Substitutions in a minibinder against RecX

The starting design is a 91-residue minibinder that rests two helices against the regulatory protein RecX from Nitrosomonadales, whose sequence here may be just one domain. All structures and outcomes below are computed predictions, and none has been measured in an experiment.

Target sequence: MRMNQALQNNTDKNIVLLKKRALYYLGKREYSRHELLQKIALFAESLEITRQQVDQTLSELEQKDWLSDKRFVDQFVFSKKKKFGLKKMEYELKMRGVDEIIIHDALNKIKSEEYDLAKNIWEKKFRNLPEGQDEKSKQIRFLQSRGIDSRLIHQILSGKVPE

Starting binder: MTKEEAKEQLQDKLIYQLLTVTRAAQRFIDEIIENIEDAEERAERGGAEEELKKALKQIRKNFKQLKKNLADAKAQGLKDIIDIFEKLEKQ

Predicted complex (target, then binder):
Amino acid sequence: MRMNQALQNNTDKNIVLLKKRALYYLGKREYSRHELLQKIALFAESLEITRQQVDQTLSELEQKDWLSDKRFVDQFVFSKKKKFGLKKMEYELKMRGVDEIIIHDALNKIKSEEYDLAKNIWEKKFRNLPEGQDEKSKQIRFLQSRGIDSRLIHQILSGKVPE
Amino acid sequence: MTKEEAKEQLQDKLIYQLLTVTRAAQRFIDEIIENIEDAEERAERGGAEEELKKALKQIRKNFKQLKKNLADAKAQGLKDIIDIFEKLEKQ
């Protein structure tokens, strides 16, 4: 009885330490649940906290709205939409473990701006439409590396505005 | 509601408010940084005077430092709230 109580009290103290570590990261910026789990996993292991207890802690932070995949995605899209096309942002968000419904909801909100965003990425890198096949290939490769859809790349490099 | 439930609810509300207010400030600073970066790119392509390009870069650096300072203050505030309420539980 007393030994079991001492083990439970030590576990409770370690869960509080884990929560403090998680809040330290959340104080710096938004995180996805998956990314935050990765940030605290080794610390949790060092405290002998089970994965179930880590998941319960993260669920508590979500219930209190201290952790939110939706806010993480909104901030990610806000910061990356001027640098990357929608396909690259989608891939990166999937790699951070965000549910596809949340990702698609956020990307759909900016879908109507997709051409203008891609055009601005092109304008920041290049001054003129390409002259000759070598320059055209160079500009295509750059836009592809930013995750811009091939249809949009052709529209940008043709000089025509999509309808 | 018990005294301990009221303390936990107050702690949760304080943390939530700190996170909410600082998120708004952080989003605004991010918008400023992006606008300065856009201005830097236009100044570079337009062949702007070196003094203007230097000023824009310094302003961007200043806002990036402000963003870091805000994040540090937010993290310290969260820690302080938790520590204070832990002391109150021991009483």

Along helix 1, binder Asp12 forms a salt bridge with target Lys64 and joins binder Ile15 and Leu19 against target Trp66, a loop residue. Binder Arg23 pairs with target Glu30, and binder Arg27 and Glu31 lie against target Phe78. Farther on, acidic binder residues meet target Lys82 and Lys124. Helix 2 runs along the target helix stretching from Lys20 to Lys28.

Each mutant is compared with the parent sequence, meaning the best design so far. Substitutions always refer to the binder.

Problem: Suppose Asp12Trp is introduced. What happens to binding?

Solution: It is predicted to weaken greatly. Binder Asp12 touches target Lys64 and Trp66, pairing its charge with the lysine. Tryptophan is neutral and much larger, and the mutant cannot be reliably placed on the target. Lost charge pairing, crowding or both could be responsible.

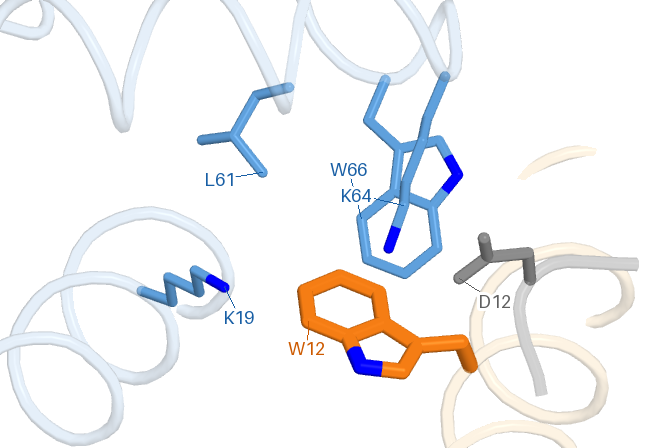
Asp12Trp near target Lys64 and Trp66, with the old side chain gray, the new one orange and target residues blue. These views use one predicted model apiece and draw its polar contacts as dashes; a bond that most other predictions lack is treated as absent in the text.

Problem: Do Asp12Gly and Ile15Met together favour binding or disfavour it?

Solution: They strongly disfavour it in the prediction, leaving no dependable binding arrangement. Glycine cannot pair with target Lys64, while methionine replaces a branched side chain on target Trp66 with a flexible one. Their separate effects are unknown.

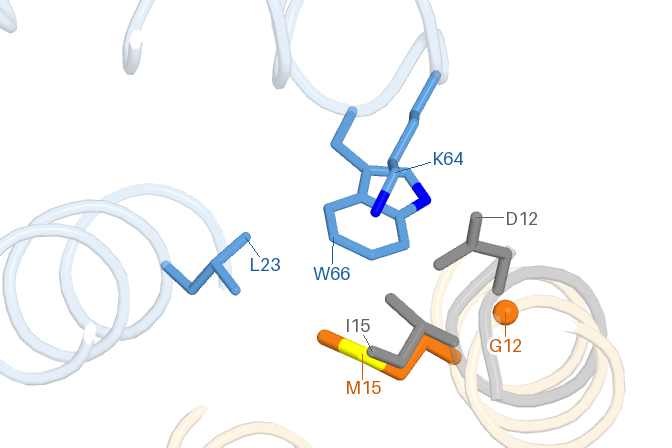
Asp12Gly and Ile15Met with target Leu23, Lys64 and Trp66.

Problem: Does Ile82Lys hurt binding?

Solution: Yes, predicted binding suffers badly. Binder Ile82, on helix 2, rests against target Lys20 and Leu23, whereas the mutant has no clear placement. A likely reason is that a hydrophobic contact gives way to a positive charge beside another lysine.

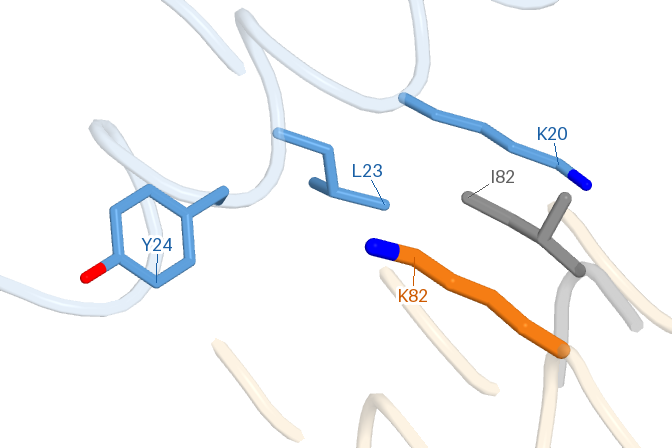
Ile82Lys with target Lys20, Leu23 and Tyr24.

Problem: Do Asp12Tyr and Arg45Gln weaken the interaction with the target?

Solution: Yes, the modelled interaction is far weaker, and its geometry is uncertain. Tyrosine removes the charge facing target Lys64, and glutamine replaces an arginine that hydrogen-bonds to the backbone of target Glu123. Neither is isolated here, though three poor mutants now share the loss of binder Asp12.

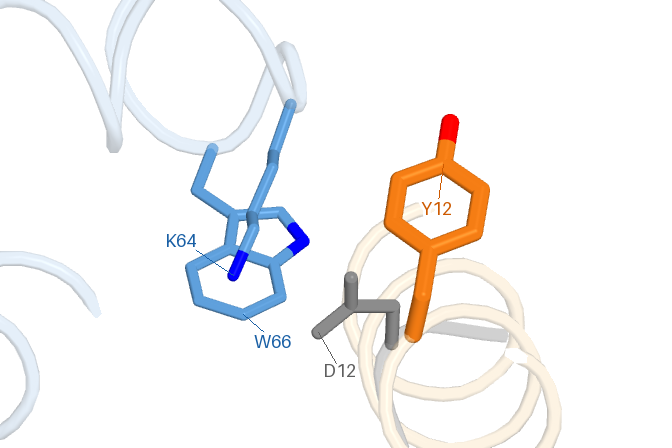
Asp12Tyr with target Lys64 and Trp66.

Problem: Suppose the binder carries Lys74Glu. How does binding respond?

Solution: Little change is predicted, and the parent sequence stays. Both side chains lie against target Gly27, suggesting that this contact does not depend on charge. Elsewhere, helix 1 gains hydrogen bonds to the target backbone but loses contacts with target Arg71 and Gln75.

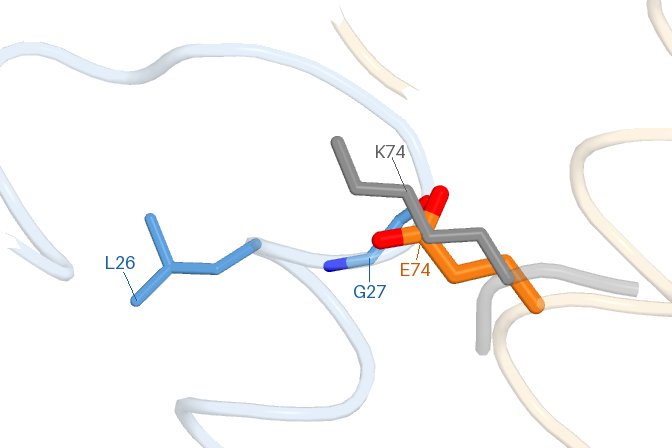
Lys74Glu with target Leu26 and Gly27.

Problem: Do Ile15Met and Ala75Gln favour or disfavour binding?

Solution: They are predicted to disfavour it. Binder Ile15 sits on target Trp66, and binder Ala75 only grazes target Tyr24, Gly27 and Lys28. Methionine may fit less well, or the polar amide may lack a partner, but the mutant's placement is too uncertain to tell.

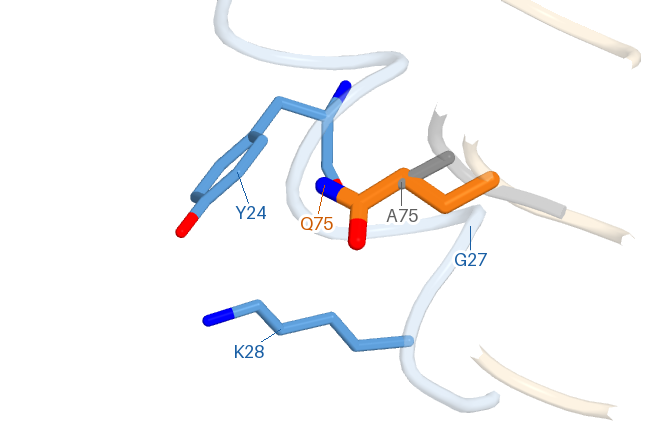
Ala75Gln with target Tyr24, Gly27 and Lys28.

Problem: Do Ile15Asp and Ala71Asn hurt binding?

Solution: Yes, severely, according to the computation, and no convincing complex emerges. Aspartate puts a charge where isoleucine covers target Trp66, plausibly a costly place to shed water. Asparagine also alters a contact with target Lys28 and may share the blame.

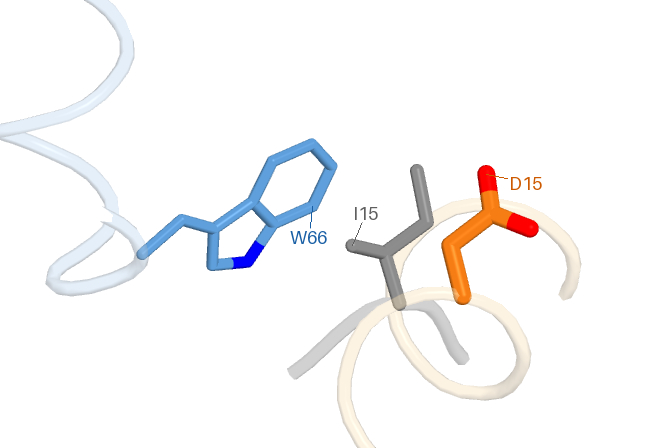
Ile15Asp with target Trp66.

Problem: Does Arg27Phe weaken the interaction?

Solution: Yes, it is expected to. Binder Arg27 lies against target Phe78, and although two aromatic rings can pack well, the mutant finds no settled position. Arginine may offer a useful charge or better solvation, but the contacts do not establish the cause.

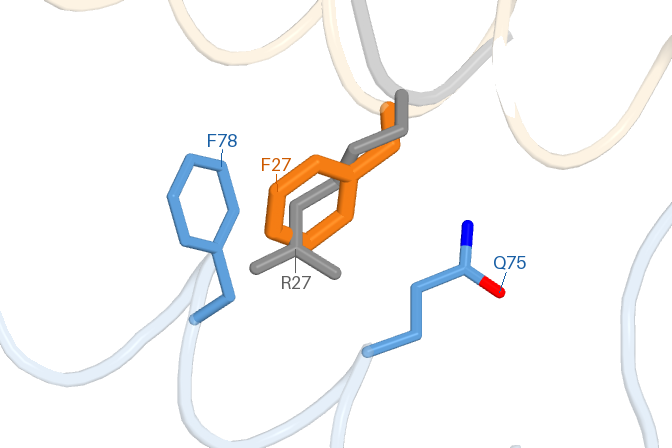
Arg27Phe with target Gln75 and Phe78.

Problem: Suppose Ala71Lys and Lys74Arg are introduced together. What happens to binding?

Solution: It is predicted to improve, and both enter the parent sequence. Binder Arg74 keeps the contact with target Gly27 and adds hydrogen bonds to the backbone of target Gly27 and Lys28. Binder Lys71 touches target Lys28 less than alanine does. Arginine's several hydrogen-bond donors suit the exposed carbonyls near a helix end, which may explain the gain, although neither substitution is tested alone.

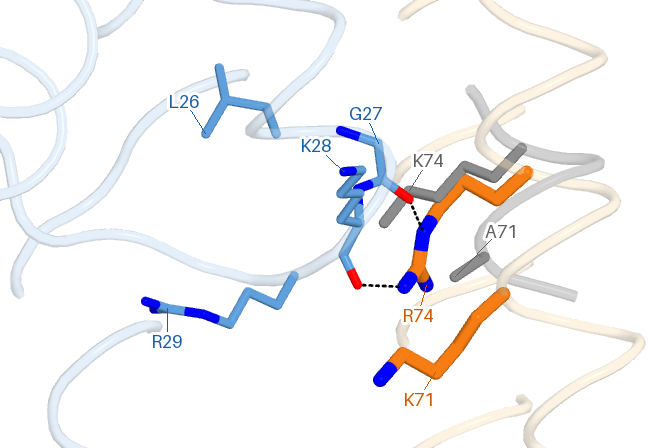
Ala71Lys and Lys74Arg with target Leu26, Gly27, Lys28 and Arg29.

Problem: Do Leu78Val and Glu86Tyr favour binding or disfavour it?

Solution: They disfavour it in the model. Binder Val78 makes firmer contact with target Leu23 than leucine does, but binder Tyr86 gives up the salt bridge to target Lys20 and merely brushes target Lys13 and Val16. The lost charge pair may outweigh the added packing.

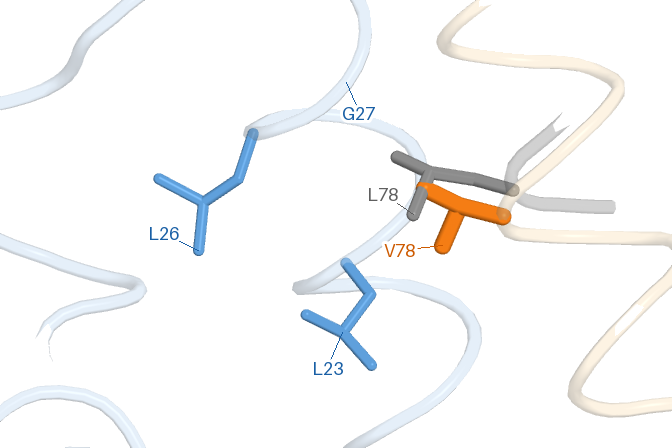
Leu78Val with target Leu23, Leu26 and Gly27.

Problem: Does Ala75Met hurt binding?

Solution: No, it is predicted to help, and it joins the parent sequence. Alanine scarcely reaches target Gly27, whereas methionine settles against target Tyr24, Gly27 and Lys28. Its long, nonpolar chain probably fills the space over the glycine. Contacts also shift along helix 1, where binder Asp38 gains a salt bridge to target Lys124.

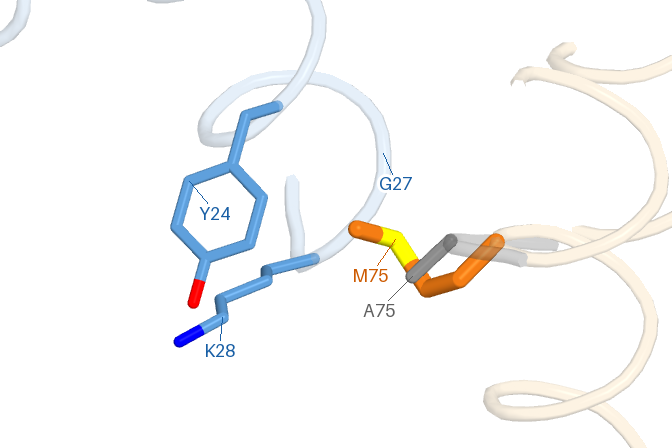
Ala75Met with target Tyr24, Gly27 and Lys28.

Problem: Does Gln26Glu weaken the interaction?

Solution: No, the computed interaction is essentially unaffected, and the substitution is not kept. Neither side chain at this helix 1 position holds a lasting contact with the target, which probably explains why the added charge matters little.

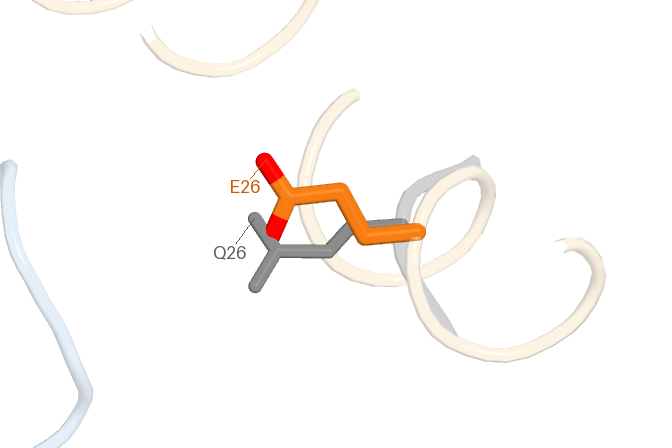
Gln26Glu, with no target residue near enough to be drawn.

Problem: Suppose the binder receives Leu19Trp and Arg23Gln. What becomes of binding?

Solution: It is expected to fall sharply, with no trustworthy placement. Binder Arg23 pairs with target Glu30 and hydrogen-bonds to the backbone of target Leu26 and Arg29, a network that the shorter, neutral glutamine is unlikely to sustain. Tryptophan may also crowd the spot where leucine meets target Trp66.

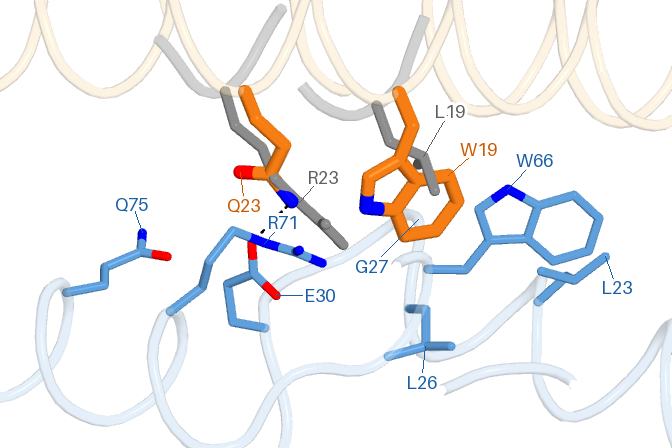
Leu19Trp and Arg23Gln with target Leu26, Glu30, Trp66 and Arg71.

Problem: Does Leu19Phe favour binding or disfavour it?

Solution: Neither, the prediction suggests, so leucine stays. Phenylalanine trades the contact with target Trp66 for contacts with target Leu23, Leu26 and Gly27. One hydrophobic arrangement apparently serves about as well as the other.

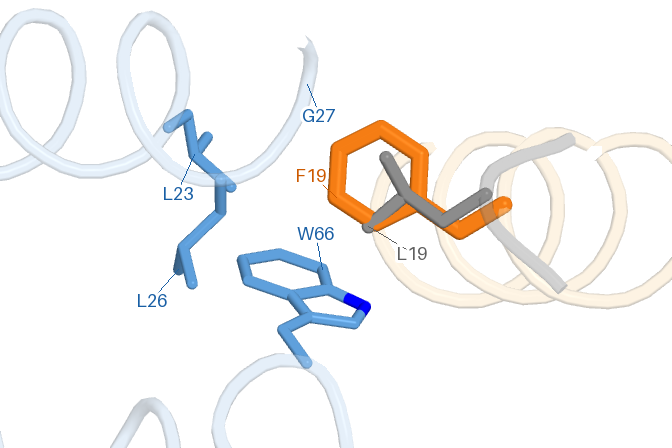
Leu19Phe with target Leu23, Leu26, Gly27 and Trp66.

Problem: Do Glu31Arg and Glu41Asp hurt binding?

Solution: No, they improve predicted binding, and both are carried forward. Binder Arg31 lies on target Phe78 as glutamate does, but a cation generally suits an aromatic face better. Binder Asp41 turns a simple contact with target Lys124 into a salt bridge. Either could supply the gain. Meanwhile, binder Glu34 comes against target Phe78 and binder Arg27 leaves it.

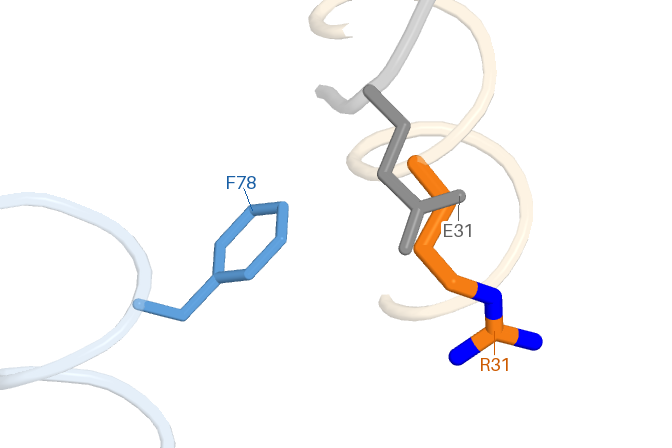
Glu31Arg with target Phe78.

Problem: Do Gln26Glu and Arg45Leu weaken the interaction?

Solution: Yes, by a large predicted margin. In the parent sequence, binder Arg45 now forms a salt bridge with target Glu123; leucine loses it and leans on target Arg127 instead. Binder Glu26 finds no stable partner. Because Gln26Glu alone changes little in an earlier parent sequence, Arg45Leu is the likelier cause.

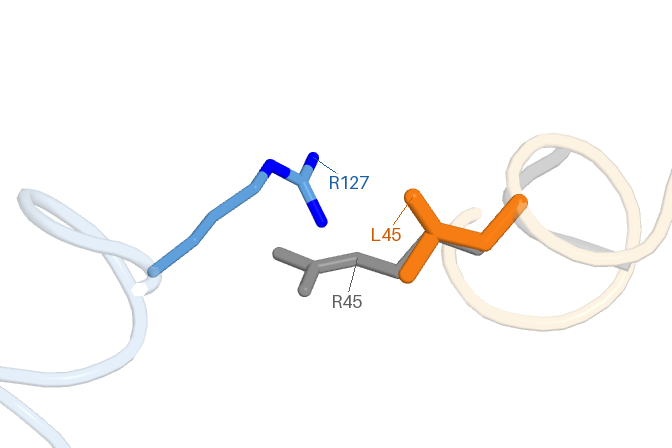
Arg45Leu with target Arg127, the old binder overlaid on the new pose.

Problem: Suppose Arg23Met and Arg45Glu are introduced. What happens to binding?

Solution: It is predicted to weaken, so neither is kept. Binder Met23 touches target Arg29 but loses arginine's salt bridge to target Glu30 and its hydrogen bonds to the backbone of target Leu26 and Trp66. Binder Glu45 loses the pairing with target Glu123. Both losses plausibly matter, though the contacts do not explain why the drop is smaller than in the previous mutant.

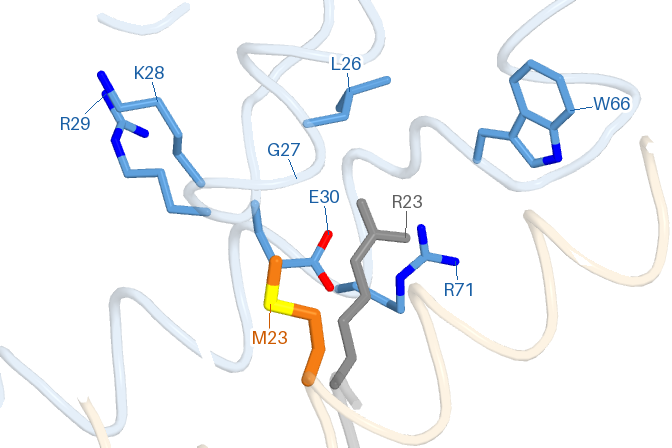
Arg23Met with target Leu26, Arg29, Glu30 and Trp66.

The best design overall carries Glu31Arg, Glu41Asp, Ala71Lys, Lys74Arg and Ala75Met. It is predicted to bind far better than the starting design, and its interface is modelled with confidence.

Final binder: MTKEEAKEQLQDKLIYQLLTVTRAAQRFIDRIIENIEDAEDRAERGGAEEELKKALKQIRKNFKQLKKNLKDARMQGLKDIIDIFEKLEKQ

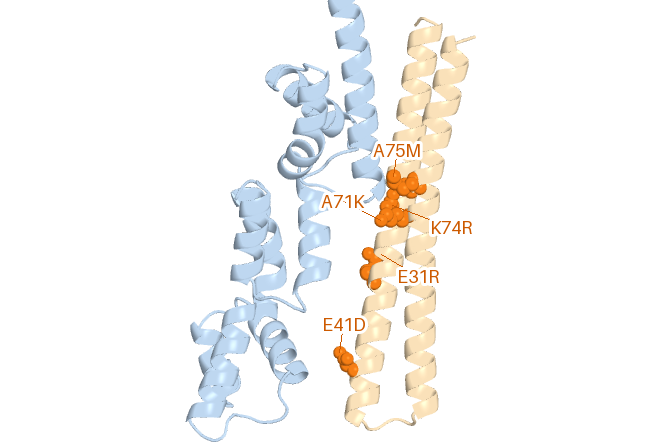
The whole final complex, with the target pale blue, the binder pale orange and side chains that differ from the start as orange spheres.

On binder helix 1, the predictions favour aspartate at position 12 beside target Lys64, and hydrophobic side chains at 15 and 19 near target Trp66, with leucine or phenylalanine acceptable at 19. They favour arginine at 23 for target Glu30 and the nearby backbone, and at 45 for target Glu123. Binder Arg31 over target Phe78 and binder Asp41 beside target Lys124 are favoured as a pair. Binder Glu34 and Asp38 pair with target Lys82, but are never varied.

On helix 2, the predictions favour methionine at 75 over target Tyr24, Gly27 and Lys28, and binder Lys71 together with Arg74, which reaches the target backbone. They also favour keeping a hydrophobic residue at 82 and probably an acid at 86, both against target Lys20.

The predictions argue against lysine at binder position 82 and phenylalanine at 27, and against giving up the acid at 12. With less certainty, because the evidence comes from paired substitutions, they also discourage an acid at 15 and replacing the arginines at 23 and 45.